The target is a bacterial HTH hxlR-type domain-containing protein.

Target sequence: MEVMGGKWKSCIIQELSLGAKRPSELHRLFEEASPRVINQQLKELEMHGIVKKKIFSELPPHSEYSITETGKSLLPIIEQLEEWGDHFRPTMKKLLDMEDEIQS

Starting minibinder sequence: SNKEILAALIEMLRRAKRRLKEAKSPEEAEAIRKRINAILLLMHFYTESEEAKRKLDAAIKKIEAGGDDDLTDEELEEIVRALQ

Folding the sequences together gives this model.
Amino acid sequence: MEVMGGKWKSCIIQELSLGAKRPSELHRLFEEASPRVINQQLKELEMHGIVKKKIFSELPPHSEYSITETGKSLLPIIEQLEEWGDHFRPTMKKLLDMEDEIQS
Amino acid sequence: SNKEILAALIEMLRRAKRRLKEAKSPEEAEAIRKRINAILLLMHFYTESEEAKRKLDAAIKKIEAGGDDDLTDEELEEIVRALQ
Repeated sequence: MEVMGGKWKSCIIQELSLGAKRPSELHRLFEEASPRVINQQLKELEMHGIVKKKIFSELPPHSEYSITETGKSLLPIIEQLEEWGDHFRPTMKKLLDMEDEIQS
Repeated sequence: SNKEILAALIEMLRRAKRRLKEAKSPEEAEAIRKRINAILLLMHFYTESEEAKRKLDAAIKKIEAGGDDDLTDEELEEIVRALQ
């Protein structure tokens, strides 16, 4: 698991797979990054359809982010890729076989 | 490391593009296009290259537009070069 550089996106969608979260919850989970960095990552994920933002009009109003079906489809691949990159020993065949399951 | 992850994604992209050329039905081609889109999104996750991100954004937008315009061999190689 890496938090160096631009890896916040994978960490964010992994957390959102556990349930919708407010930006403040993500800011607390990822204290190494400024809230502005995390918010920019969320904006980019939303632009690519990986997460969605829901605004609740209850008083006080608040927003939550949740993972989309597109985002969920990336998670198994991300997990295999990160395991492969950390250990380097898993065969490329395993990653290629998972290629056919991306859309499910 | 990110370099190892990107190398795997490059191989996945090359294979998917070859399979798209060999697709035998519109349904198979569409499934492969969705796979290519996912691979491009993941490349965007792991690269720190701004040149690569620009090329990936263009390719993603092209695929998401839903036309028959598939990623060309030249576009694929430009992305690969920028990732390396």

All structures and binding outcomes described here were computed, and none was measured.

The first candidate, A8K in the binder's first helix, was predicted to be highly advantageous. Alanine had touched the target's W84, whereas lysine reached both W84 and L81, probably because its long hydrocarbon stem could lie along them. The binder also shifted, and its Y46 gained a hydrogen bond to the target's S10, so the benefit may not have been wholly local. This design became the current lead.

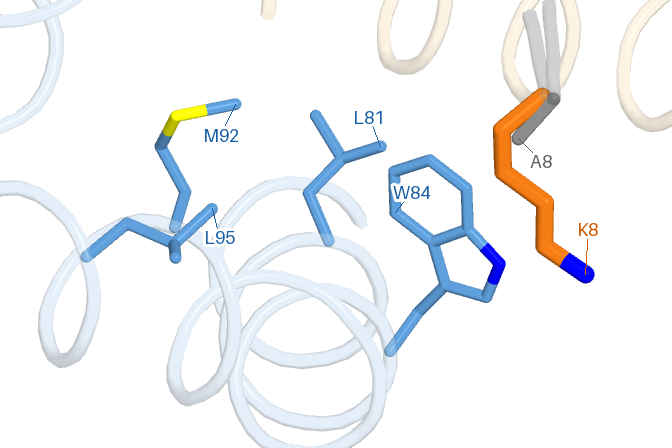
A8K is shown near target residues L81 and W84, with the old side chain gray, the new one orange and the target's residues blue. Here and below, any dashes link polar atoms that lie close in one sampled model; the text goes by what most predictions agree on, which may be fewer bonds.

F45M, in the second helix, was predicted to be damaging and was dropped. Phenylalanine had rested against the target's K9, L45 and I50, with a backbone hydrogen bond to G6. Methionine kept only K9 and added I13, while the binder's Y46 lost its bond to S10. A slender, flexible chain apparently filled this largely hydrophobic site less well.

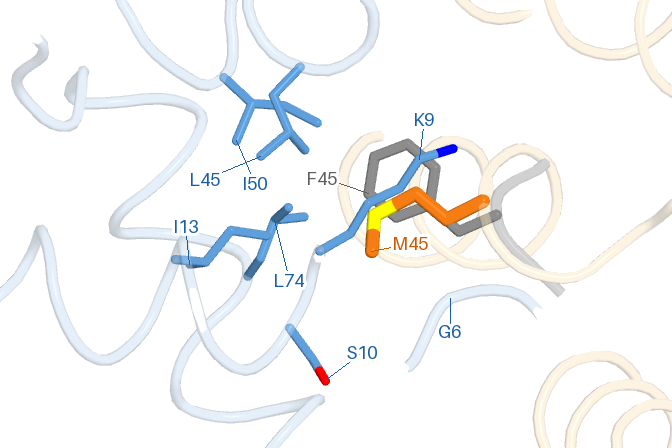
F45M is shown with target residues G6, K9, I13, L45 and I50.

The next candidate combined A38M/L42F/F45L and was predicted to be severely damaging. In the current lead, A38 met the target's L74, L42 met I77 and I78, and F45 lay beside K9, L45 and I50. The variant could not be placed reliably on the target. Enlarging two neighboring side chains may have crowded the interface, but this candidate alone could not assign blame.

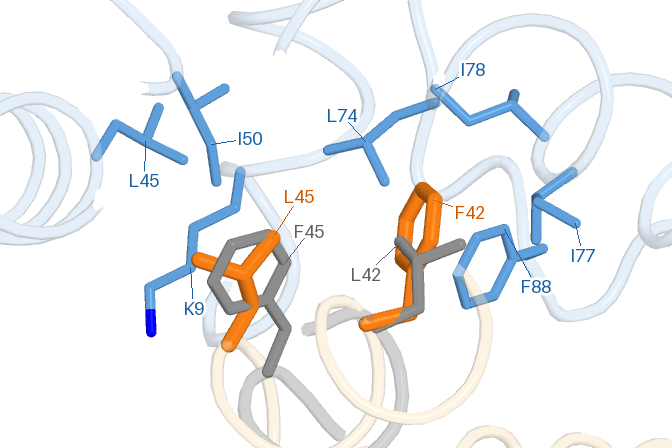
L42F and F45L are shown with target residues K9, L45, I50, L74, I77 and I78.

For F45R, too, the predicted damage was severe, and no dependable binding arrangement emerged. Arginine would have brought a positive charge between the target's hydrophobic L45 and I50 and its like-charged K9, a plausible mismatch.

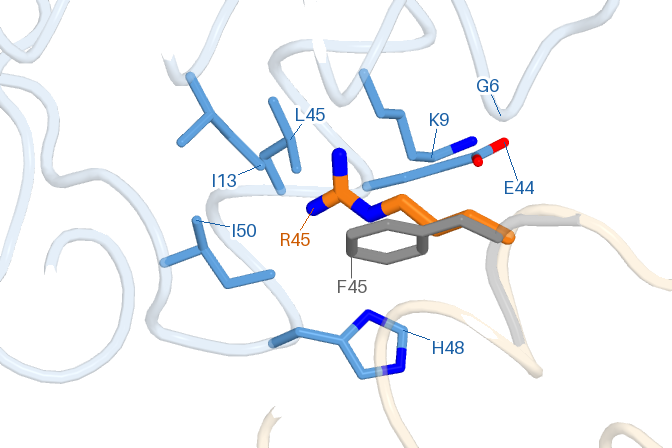
F45R is laid onto the earlier design's pose, near target residues K9, L45 and I50.

K8E was predicted to be very damaging. Lysine had covered the target's L81 and W84, but with glutamate the binder's position became uncertain. Glutamate has a shorter stem and the opposite charge, and either difference could have made it a poor partner for these residues.

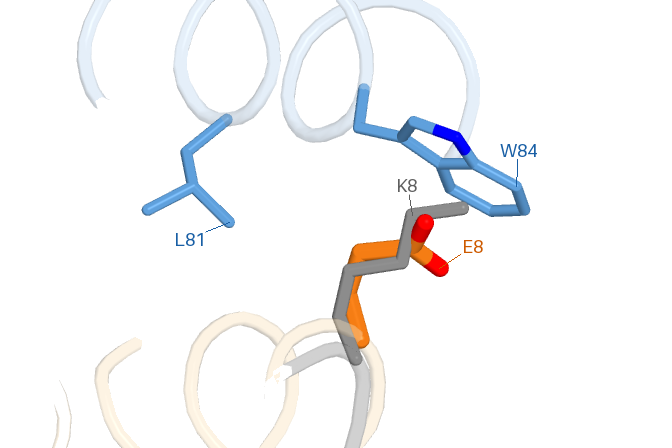
K8E is shown beside target residues L81 and W84.

A38M on its own was predicted to be heavily damaging, again leaving no credible complex. Alanine had sat against the target's L74, where the helices probably approached too closely to admit methionine. This edit was therefore enough to account for the earlier loss with A38M/L42F/F45L.

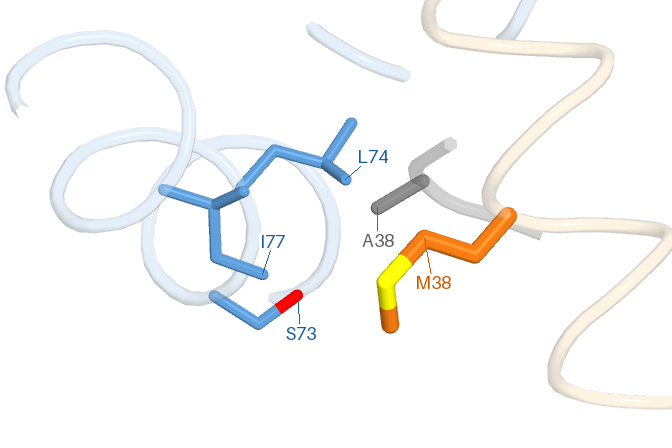
A38M is shown with target residues S73, L74 and I77.

The candidate I39M/L42M/F45L was predicted to be tolerated, with no clear gain, and the current lead stayed. M39 made firmer contact with the target's I77, and M42 added L74 to I77 and I78. Leucine at binder position 45 retained the target's K9, L45 and I50, added H48, and formed a backbone hydrogen bond to K9 in place of the one to G6. The binder's E4 lost contact with W84. Leucine could thus stand in for the aromatic ring, at least in this company.

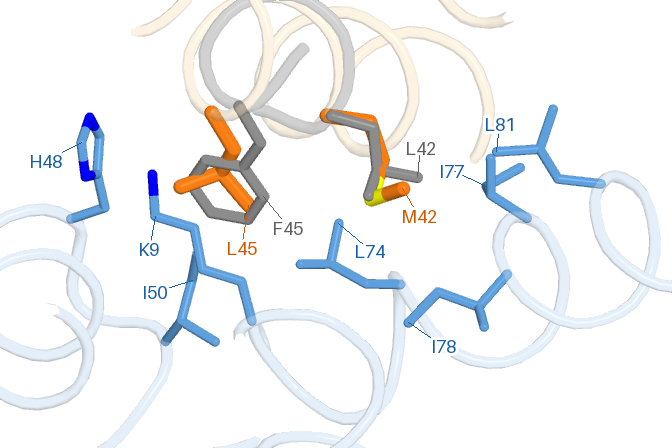
L42M and F45L are shown with target residues K9, H48, I50, L74, I77 and I78.

L41I was predicted to be advantageous and gave the new current lead. Leucine had touched the target's H48, I50 and L74, whereas isoleucine kept only L74, and the binder's E4 drew back from W84. These losses did not explain the improvement, although the differently branched side chain may have let the helix settle more comfortably.

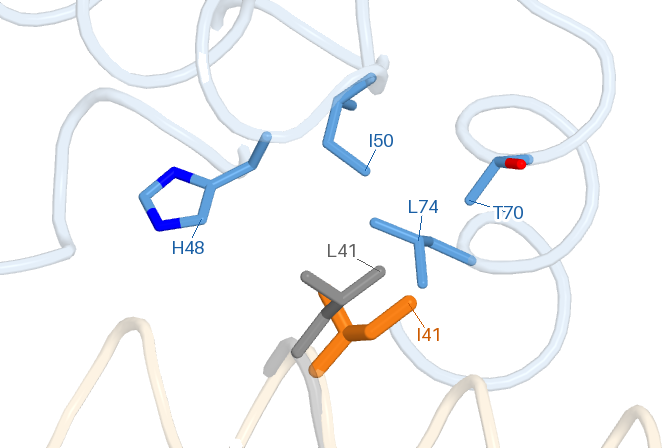
L41I is shown with target residues H48, I50 and L74.

With M12I the prediction was a damaging change, and methionine was retained. It had spanned the target's I77 and Q80, but isoleucine reached only Q80. The shorter, branched side chain probably lacked the length to cover the hydrophobic I77.

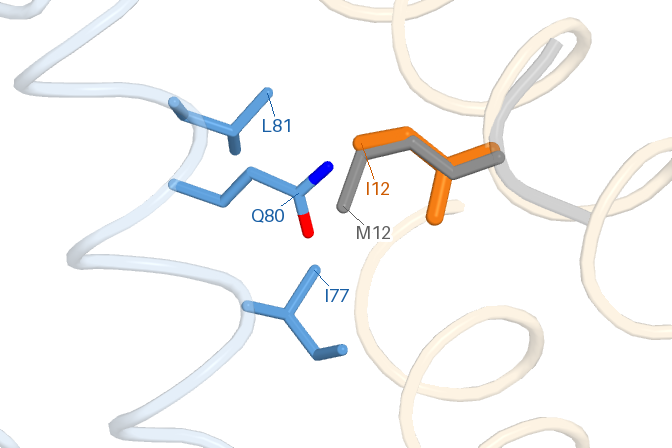
M12I is shown with target residues I77, Q80 and L81.

The charge reversal E4R was predicted to be advantageous and was carried forward. Both glutamate and arginine merely grazed the target's W84, though the binder's Y46 gained contact with K7. The local contacts offered little explanation. Together with the results at position 8, the outcome suggested that this face of the first helix was better off positive than negative.

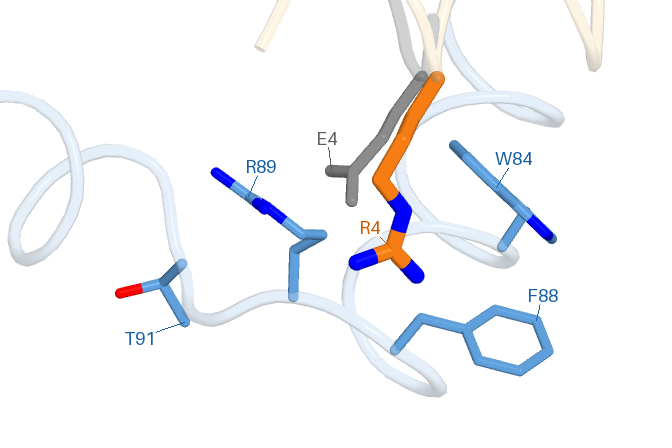
E4R is shown near target residues W84, F88 and R89.

E30R/L42M/Y46F was predicted to be advantageous as a set, and all three edits entered the current lead. Binder position 30 made no lasting target contact before or after, and M42 met the same L74, I77 and I78 as leucine had. F46 stayed against the target's G6 and K7 but, lacking a hydroxyl, gave up the hydrogen bond to S10. Elsewhere the binder's A38 gained I77 and its F45 gained I13, while its E48 lost V3. Closer hydrophobic packing may have helped, but no single edit could be credited.

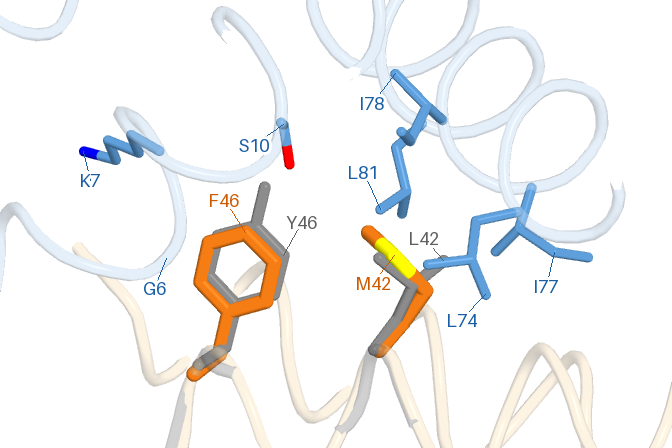
L42M and Y46F are shown with target residues G6, K7, S10, L74, I77 and I78.

K8W was predicted to be strongly damaging. Tryptophan kept the contact with the target's W84 but lost L81, and the binder's N2 no longer bonded to the backbone of V3. A rigid, uncharged ring apparently could not reproduce the fit of a flexible lysine.

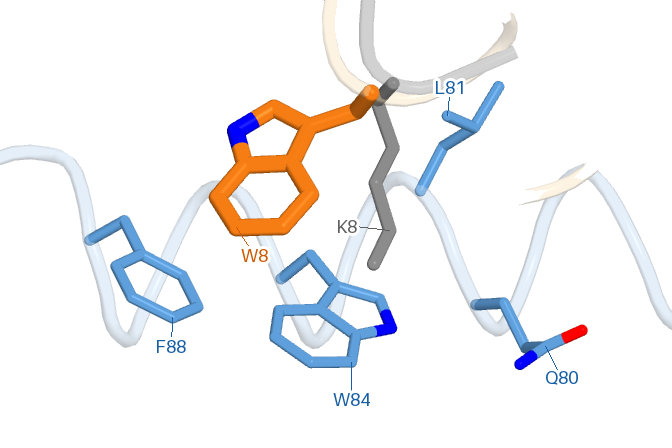
K8W is shown with target residues L81 and W84.

Severe damage was also predicted for R35V, which had no trustworthy placement on the target. Arginine had laid its stem against the target's I77 and formed a hydrogen bond to Q80. Valine is short and has no side-chain donor, so it presumably could not serve both roles.

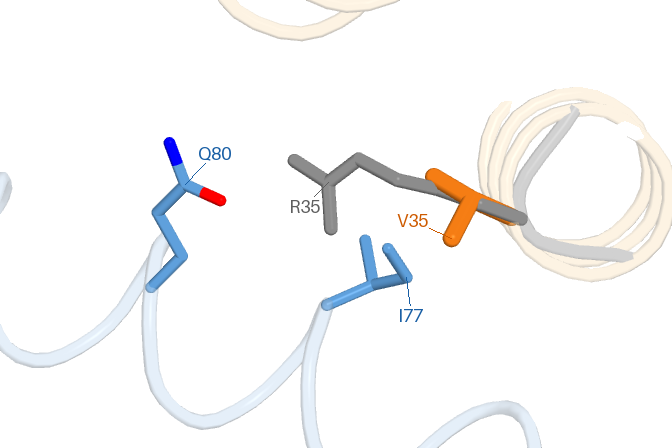
R35V is laid onto the earlier design's pose, beside target residues I77 and Q80.

The candidate N2M/I5F/L9V was predicted to be very damaging, and its binding geometry was left unresolved. The binder's N2 had bonded to the backbone of the target's V3, while its I5 and L9 both rested on L81. The edits removed a polar amide and reshaped the cover over L81, but their separate effects could not be told apart.

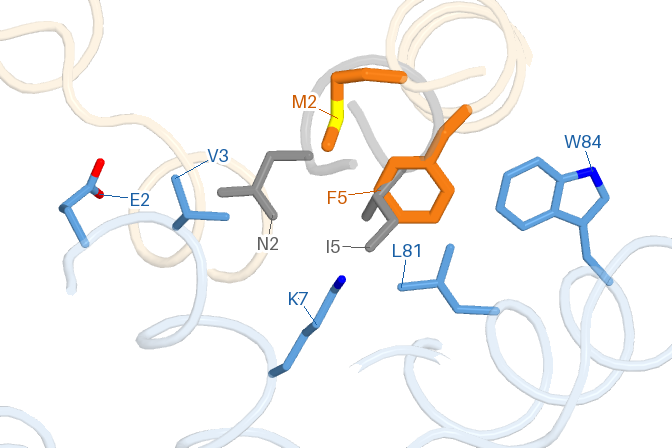
N2M and I5F are laid onto the earlier design's pose, near target residues V3, L81 and W84.

A38Y was predicted to be severely damaging and yielded no convincing complex. Alanine by then nestled against both L74 and I77 of the target. As with methionine, the likely cause was too much bulk where the helices came close.

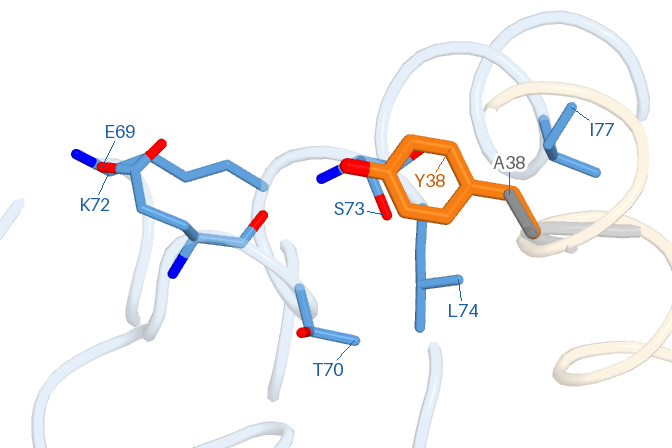
A38Y is laid onto the earlier design's pose, near target residues S73, L74 and I77.

F45W was predicted to be damaging and was not kept. Tryptophan preserved contacts with the target's K9, L45 and L74 and exchanged I13 for I50. However, the binder's A38 lost I77 and its M42 lost L74, suggesting that the larger ring disturbed the seating of the second helix.

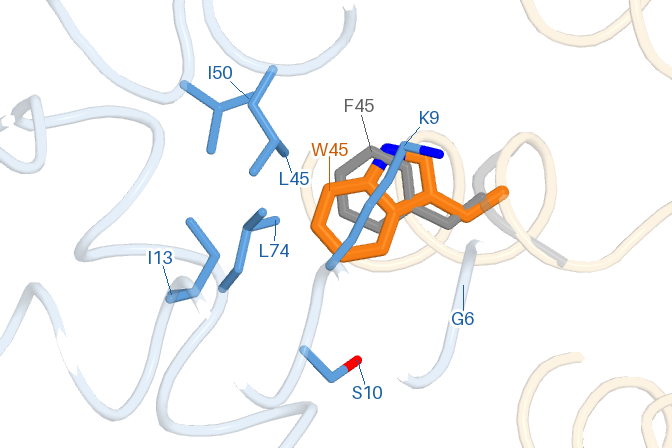
F45W is shown with target residues K9, I13, L45, I50 and L74.

H44K was predicted to be tolerated but essentially neutral, so the current lead was unchanged. Histidine had only brushed the target's H48, whereas lysine formed a hydrogen bond to it. Meanwhile the binder's F45 lost I13, which may have offset any gain from the new bond.

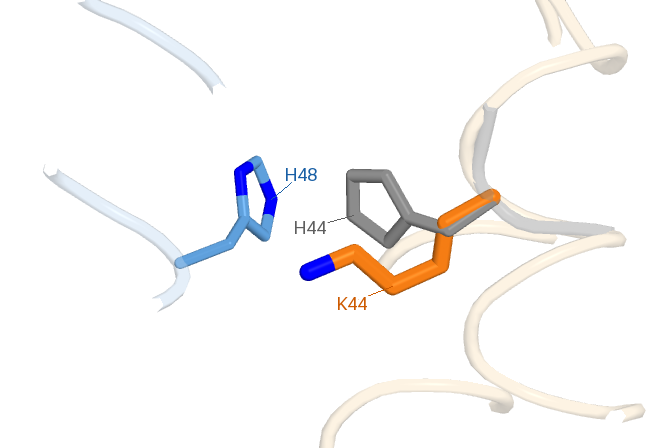
H44K is shown beside target residue H48.

The best design overall carried E4R/A8K/E30R/L41I/L42M/Y46F. Its interface was modelled with confidence, and it was predicted to bind far better than the starting design.

Final sequence: SNKRILAKLIEMLRRAKRRLKEAKSPEEARAIRKRINAILIMMHFFTESEEAKRKLDAAIKKIEAGGDDDLTDEELEEIVRALQ

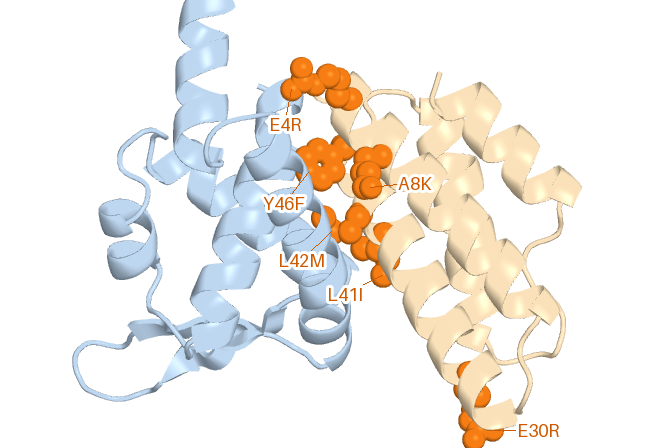
The final complex is shown with the target pale blue, the binder pale orange and the side chains that differ from the start as orange spheres.

Taken together, the predictions favored a binder that covered the target's L74, I77, I78 and L81 with closely fitted, mostly aliphatic side chains. On the binder's second helix, that meant a small alanine at 38, isoleucine at 39 and 41, and methionine or leucine at 42. Position 45 was best served by a medium-sized hydrophobe against the target's K9, I13 and L45, with phenylalanine retained and leucine tolerated in combination. Phenylalanine at binder position 46 lay against G6 and K7 without needing a bond to S10.

Long, flexible side chains were favored where one binder residue bridged neighboring target residues: K8 across L81 and W84, M12 across I77 and Q80, and R35 along I77 with a hydrogen bond to Q80. Arginine was preferred to glutamate at binder position 4, and N2, I5 and L9 were best kept, although they were tested only together. The predictions disfavored bulk at binder position 38, glutamate or tryptophan at 8, short branched residues at 12 and 35, and methionine, arginine or tryptophan at 45. Throughout, the fit of a side chain appeared to matter more than simply adding contacts or hydrogen bonds.